The target is the bacterial 50S ribosomal protein L7/L12.

Target sequence: MSQASKLLLIKEMVESADASLHSAKMILDELTGGQSKKSYTKIAEKLPDLSGDKDDEGEKIVEGIFNGQNMTGRDKNEYPVPANYASKSKLVPGDTLKLTIKEDGSFLYKQIGPVERDRIVGTLTYEDSQYKVIANRKAYKVLLASVTYFKAEVGDKVTLVVPKNEESEWGAIENVLPKDSEEIDLDEEI

Starting minibinder sequence: NESPLEMHLREFRAQLRYFKGNSPRMKLQTYKIYVDDAIEEFGDPSPEFFQKLLDIYLDVVNQ

This is the structural model for those sequences.
């Protein structure tokens, strides 16, 4: 193995150890009565950007297509999308996103091109360690963040949005329907 | 059944492994996302939960 290859390996090992030490310090602060669990977010923001994807121009913009969990950029790279953002924005596969990579390495997403949607009704299930909505004899994966945000439970009827013009593995929960769908006989008058 | 917190940890590991062949930035961003999402979705998870998130991250990035 070349000396240059060994130097790159050592550098990567040192940078990983530094990140681990920083994270450990933040957790220690929390365990000893530190200020905030939000410090994990700040730990992540302070970790070095090891990708080397820095431009002299500052912010980098990547446009891409949401695939149900992540974004496939026009640069053909994959980018992680926050599940809470995807759930609240009701993203479905095919939606166009704009990613801004700031100088500090932080990722900011904005939906800039939604696809046409159908709204369908289905039943929330949990199968093979995955939440799904069964609608029209098809199973659509849904994000855990959507289930928790809407406080949905297995067996609930939900409205789901899906891409209108293409089949999709994923859908976005729009709302949870009332469980009391049965008519109740309230003839209590005499 | 698996609790929502346990599902969060399992999904985090799966997403980290999805980005294993990518730059370290993608794994780091995934970690930041899952920390922020846990705070927002679950309110005030225990320090032990955040320790598990960190342990998962370090396990994957050190492989």
């Amino acid at each position: 193995m070349s000396q240059a290859s060994k130097l790159l390996l050592i550098k990567e090992m040192v940078e990983s150890a530094d990140a681990s030490l920083h994270s450990a310090k933040m957790i220690l602060d929390e365990l000893t009565g530190g200020q905030s669990k939000k410090s994990y977010t700040k730990i992540a923001e302070k970790l070095p950007d090891l990708s080397g994807d820095k431009d002299d121009e500052g912010e980098k913009i990547v446009e891409g297509i949401f695939n149900g969990q992540n974004m496939t950029g026009r640069d053909k790279n994959e980018y992680p999308v926050p599940a809470n953002y995807a759930s609240k924005s009701k993203l479905v596969p095919g939606d166009t996103l704009k990613l801004t990579i700031k100088e500090d390495g932080s990722f900011l997403y904005k939906q800039i091109g939604p696809v046409e949607r159908d709204r369908i009704v289905g039943t929330l299930t949990y199968e093979d360690s995955q939440y799904k909505v069964i609608a029209n004899r098809k199973a659509y994966k849904v994000l855990l963040a959507s289930v928790t945000y809407f406080k949905a439970e297995v067996g609930d009827k939900v409205t789901l949005v899906v891409p209108k013009n293409e089949e999709s593995e994923w859908g976005a929960i729009e709302n949870v329907l009332p469980k009391d769908s049965e008519e109740i006989d309230l003839d209590e008058e005499i | 059944n698996e609790s929502p917190l346990e599902m969060h940890l399992r999904e985090f590991r799966a997403q980290l492994r999805y980005f294993k062949g990518n730059s370290p930035r993608m794994k780091l961003q995934t970690y930041k996302i899952y920390v922020d999402d846990a705070i927002e979705e679950f309110g005030d998870p225990s320090p032990e939960f955040f320790q598990k998130l960190l342990d998962i991250y370090l396990d994957v990035v050190n492989q």

All structures and binding effects described here are computational predictions, not experimental measurements.

The first round mutates the binder from R to E at position 25, in helix 2, where the arginine forms a salt bridge with target D53 and lies against target F107. The variant outperforms the starting design in silico and becomes the running best. The binder shifts, and E25 only grazes target I101 and F107. The salt bridge appears dispensable, though these contacts do not explain the gain.

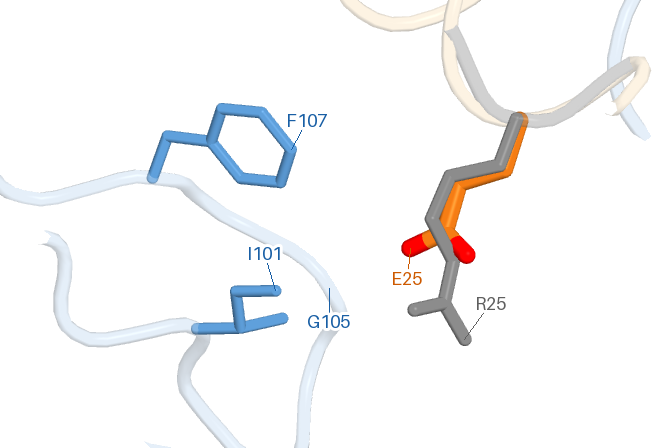
R to E at position 25 near target I101, G105 and F107, with the old binder laid onto the new pose, the old side chain gray, the new one orange and target residues blue. Throughout, dashed lines are the polar contacts of just the one model drawn; the text follows the consensus of the predictions, so the two can differ.

Round 2 tries D to I at position 37. This helix 2 aspartate hydrogen bonds to the backbone of target A83 and N84 and nestles against N84. The mutation is predicted to be severely damaging and is dropped. The variant cannot be placed reliably on the target, probably because an isoleucine side chain cannot accept the hydrogen bonds that anchor this spot.

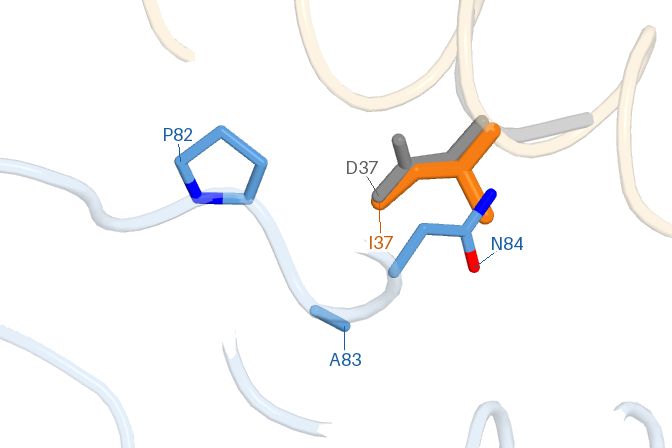
D to I at position 37, overlaid on the earlier pose beside target P82, A83 and N84.

Next comes I to V at position 39, a helix 2 residue with no consistent target contact. Predicted affinity is lower, so I39 stays. In the altered pose, V39 meets target M26, and binder P24, Y31 and P47 reach target E12, S23 and E30, respectively, while binder R10 loses its hydrogen bond to target Y126. Added contacts need not make a better design.

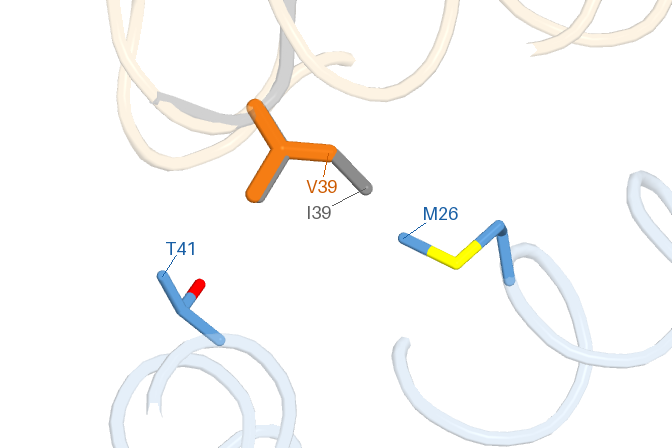
I to V at position 39, with target M26 and T41.

Round 4 combines Y to K at position 18 with E to Y at position 41. Y18, in helix 1, rests against target N70 and E78 and hydrogen bonds to the latter; E41, in helix 2, touches target A145 and hydrogen bonds to target T148. The pair underperforms the running best in silico by a wide margin and is discarded. K18 hydrogen bonds to target Q69, while Y41 bonds to the backbone of target N84 and covers N84, A145 and T148. Binder F19 loses touch with target N70, and binder D37 and E40 give up some contact with N84. Either the loss of one ring or the bulk of the other could be responsible.

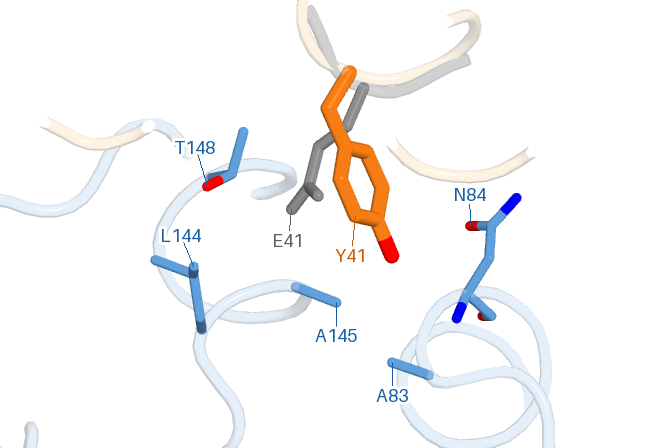
E to Y at position 41, with target A83, N84, L144, A145 and T148.

Round 5 pairs Q to A at position 29 with F to L at position 50. Q29, in helix 2, hydrogen bonds to the backbone of target G105 and leans on target F107, while F50, in helix 3, touches target Q3. Together the mutations are predicted to boost binding, and both enter the running best. A29 still meets F107, L50 contacts target I27, and binder M26 now reaches target P80. A small nonpolar residue may help helix 2 settle on this hydrophobic patch, but neither mutation can be credited alone.

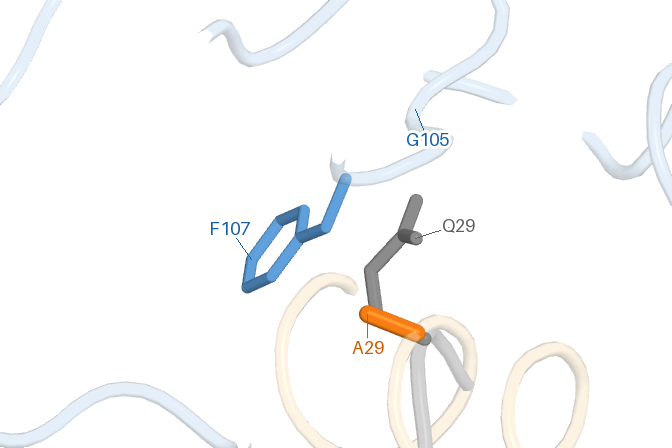
Q to A at position 29, with target G105 and F107.

Round 6 makes Y to R at position 18 and E to D at position 40. Y18 lies along target E78 and hydrogen bonds to it; E40, in helix 2, has a hydrogen bond to target N84 and a salt bridge to target K88. Predicted affinity is much lower, and neither mutation is kept. R18 forms a salt bridge with E78 and D40 retains the glutamate's partners, but the backbone of binder D37 loses its bond to N84. Both variants lacking Y18 fare poorly, suggesting that a positive charge cannot replace its ring, although each carries a second mutation.

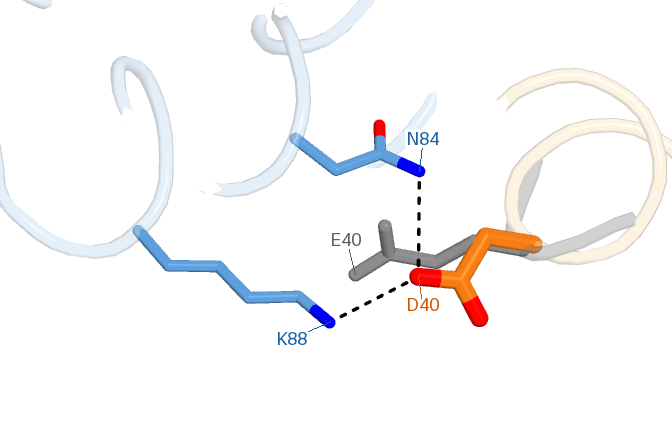
E to D at position 40, with target N84 and K88.

In round 7 the mutation is I to F at position 33, where helix 2 sits against target P80 and P82. It is predicted to weaken binding sharply, and I33 is retained. No dependable bound arrangement emerges. The rigid prolines plausibly leave room for a branched aliphatic side chain but not for a phenyl ring.

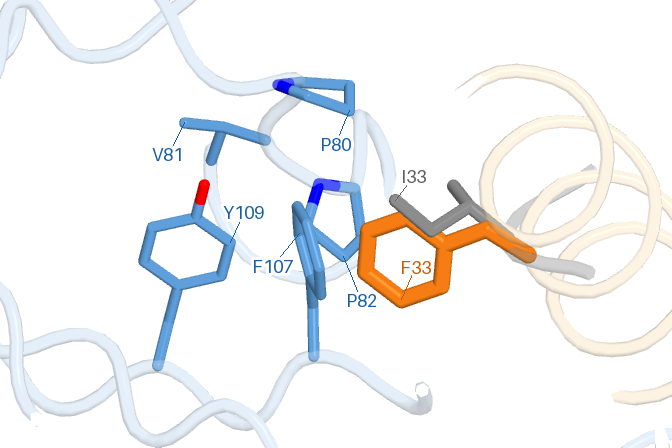
I to F at position 33, overlaid on the earlier pose with target P80, V81, P82, F107 and Y109.

Round 8 introduces Q to H at position 15 and P to L at position 47. Q15, in helix 1, touches target Q69 and hydrogen bonds to target N70, whereas P47, in helix 3, has no lasting target contact. The variant greatly underperforms in silico and is set aside. Its placement is uncertain, and the cause could be a lost hydrogen bond, a change in helix 3, or both.

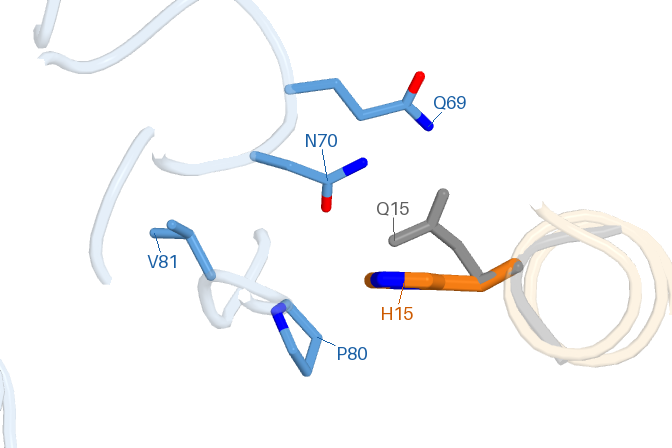
Q to H at position 15, overlaid on the earlier pose with target Q69, N70, P80 and V81.

Round 9 changes only that glutamine, the partner of target Q69 and N70, with Q to T at position 15. This is predicted to diminish binding severely, so Q15 remains. Again the binder finds no convincing pose. Threonine is probably too short to reach N70, a contact that the design seems to depend on at this stage.

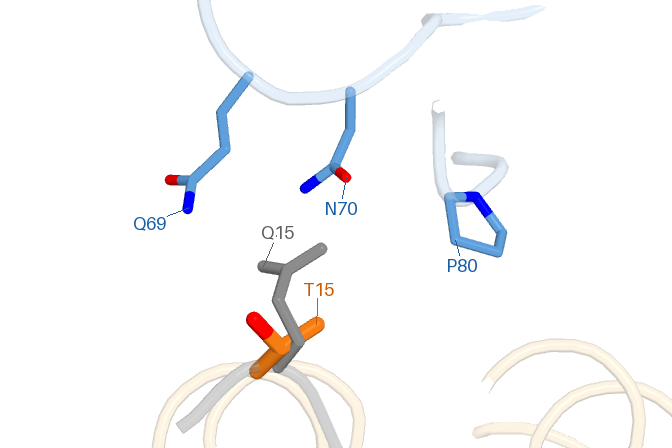
Q to T at position 15, overlaid on the earlier pose with target Q69, N70 and P80.

Round 10 tests T to V at position 30, a helix 2 residue that only brushes target P80. Predicted affinity is higher, and V30 joins the running best. The valine now sits against P80, and as the pose adjusts, binder L54 meets target M13. Exchanging a hydroxyl for a methyl group preserves the branched shape and likely gives the nonpolar proline ring a better partner.

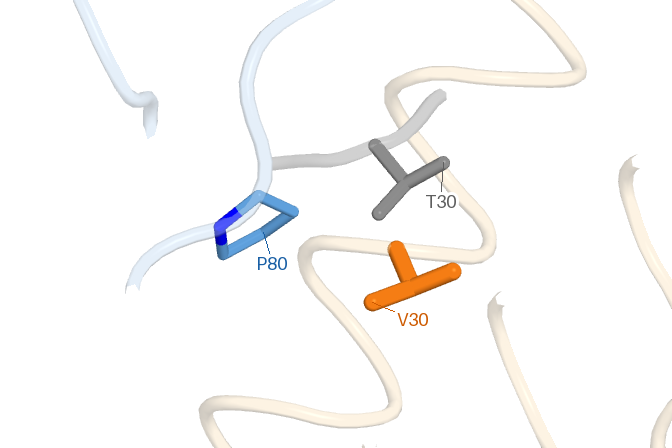
T to V at position 30, with target P80.

The next mutation is K to R at position 32, where the helix 2 lysine skims target S106. Predicted affinity is essentially unchanged, and the running best keeps K32. The arginine hydrogen bonds to the backbone of target D104 and touches target G105, while binder L54 parts from target M13. A bond at the edge of the site may offer little over bonding to water.

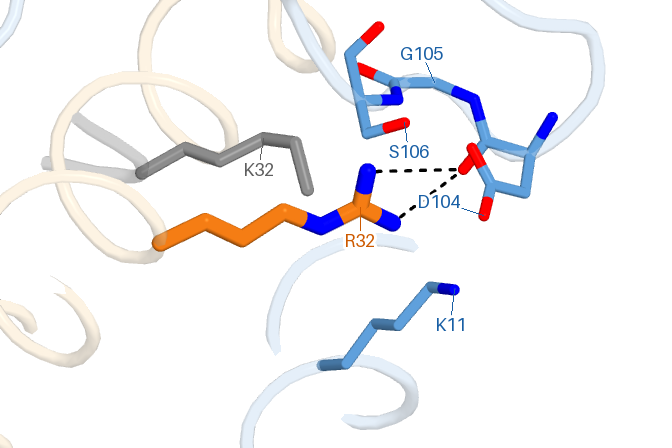
K to R at position 32, with target K11, D104, G105 and S106.

Round 12 makes R to L at position 10, in helix 1, where the arginine hydrogen bonds to target Y126 and the backbone of target S129. The mutation is predicted to be tolerated, with no clear gain, and is not carried forward. L10 has no persistent target contact, which suggests that the arginine's bonds contribute little overall.

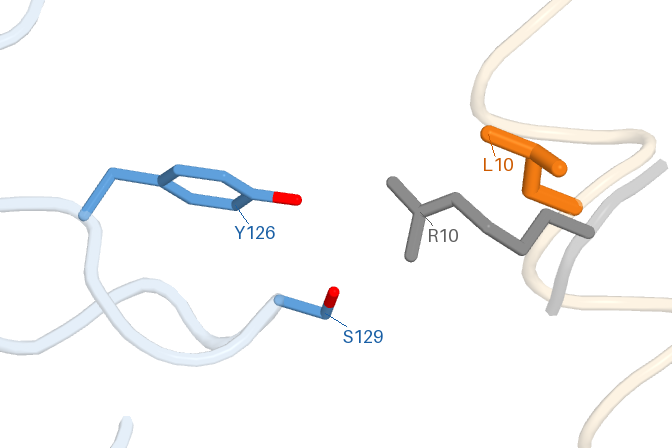
R to L at position 10, with target Y126 and S129.

Round 13 tries E to M at position 41, replacing a glutamate that hydrogen bonds to target T148. This is predicted to strengthen binding, and the variant becomes the running best. M41 lies across target N84, L144 and A145. Binder D37 gains a hydrogen bond to N84 as binder E40 loses its own, and binder E11 eases away from L144. A flexible nonpolar chain probably suits the leucine and alanine better than a charge does. Tyrosine reaches the same area in round 4, but its effect cannot be separated from the loss of Y18.

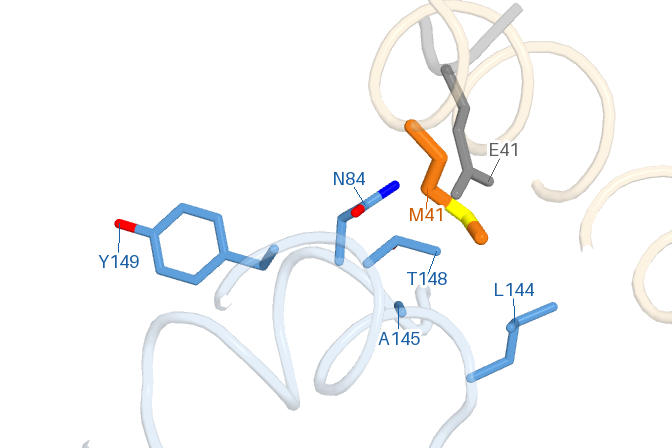
E to M at position 41, with target N84, L144, A145, T148 and Y149.

Round 14 applies Q to T at position 15 to the present running best, in which Q15 still hydrogen bonds to target N70. The two designs perform about equally in silico, and Q15 stays. T15 makes no stable target contact, yet the large penalty of round 9 is absent. V30 and M41, acquired since then, may hold the binder well enough to make the N70 bond less critical.

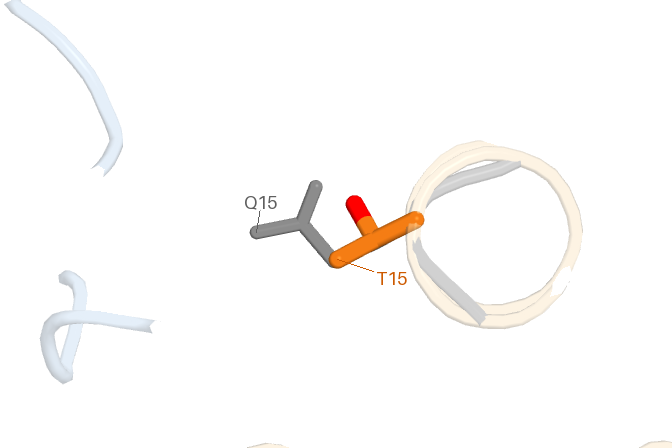
Q to T at position 15, with no target residue close enough to be drawn.

In round 15 the mutation is L to F at position 54, a helix 3 residue that now has no regular target partner. It is predicted to be neutral and is not adopted. F54 likewise forms no lasting contact, which may be why the extra bulk matters little.

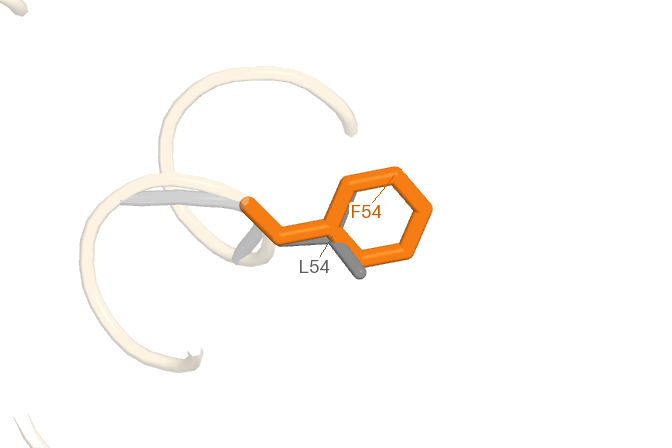
L to F at position 54, with no target residue near enough to show.

Round 16 brings E to H at position 40, where the glutamate touches target N84 and pairs with the charge of target K88. Predicted affinity is about the same, so E40 remains. H40 still touches N84, but the salt bridge goes, as do the contacts between binder D37 and N84. The salt bridge seems optional; the contacts do not explain why the losses at D37 cost so little.

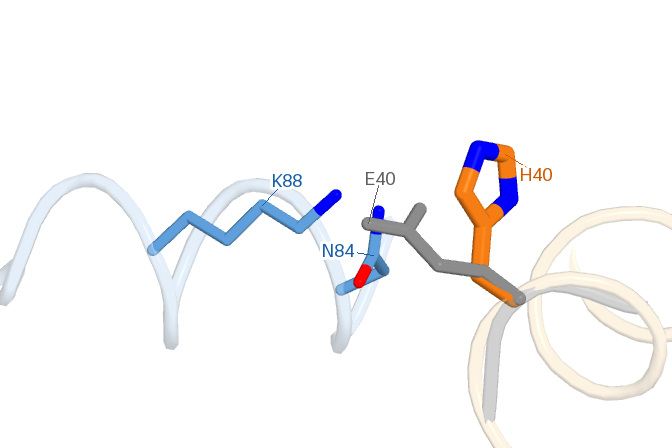
E to H at position 40, with target N84 and K88.

Round 17 tests E to P at position 11, a helix 1 residue in glancing contact with target L144. The variant underperforms in silico and is not kept. P11 rests on L144, and binder H8 reaches target L144 and T148, but binder E2, R10 and D37 lose hydrogen bonds to target Y126, S129 and N84, respectively. Proline lacks the backbone NH used in helical hydrogen bonding, so it may distort helix 1.

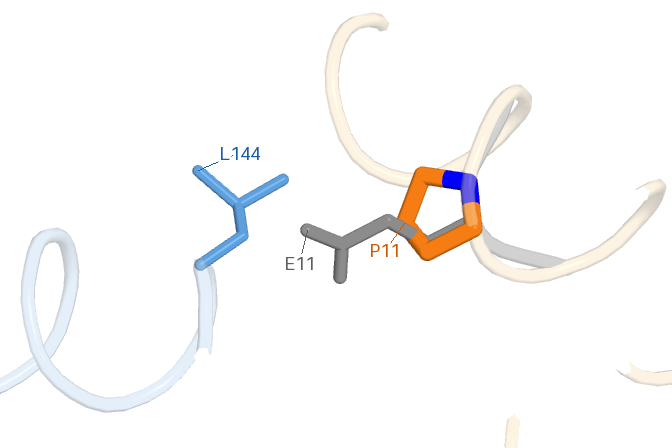
E to P at position 11, with target L144.

The best design overall comes from round 13, and its predicted affinity is far higher than that of the start. It carries R to E at position 25, Q to A at position 29, T to V at position 30, E to M at position 41 and F to L at position 50.

Final sequence: NESPLEMHLREFRAQLRYFKGNSPEMKLAVYKIYVDDAIEMFGDPSPEFLQKLLDIYLDVVNQ

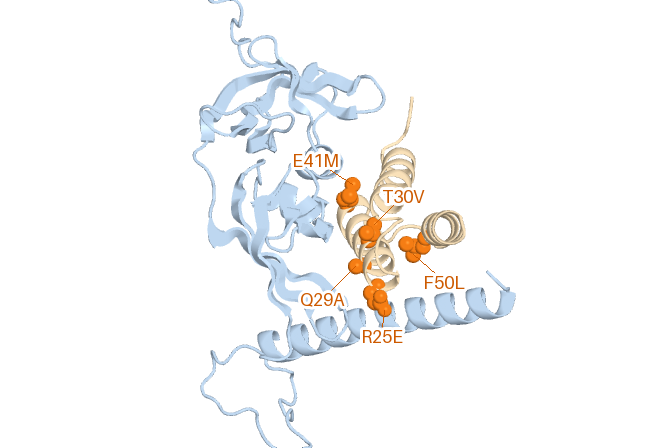
The whole final complex, with the target pale blue, the binder pale orange and the side chains that differ from the start as orange spheres.

For this target, the predictions favor a closely fitted nonpolar surface over target Y79, P80, P82 and F107, supplied by binder F19, M26, A29, V30 and I33. Aliphatic side chains of modest size suit positions 30 and 33. A second patch, around target L144, takes the flexible hydrophobic chains of binder M7 and M41. The roles of M7, F19 and M26 rest on modelled contacts alone, since none is mutated.

Among polar contacts, the predictions favor aspartate at binder position 37 beside target A83 and N84, probably tyrosine at 18 against target E78, and glutamine at 15 reaching target N70, though the glutamine matters less once V30 and M41 are present. Binder positions 10, 32, 40 and 54 tolerate the substitutions tried, and position 25 does better with glutamate than with arginine. The changes to avoid are a hydrophobic replacement such as isoleucine at 37, a bulky ring at 33, proline at 11, valine at 39 and, less certainly, a positive charge in place of Y18.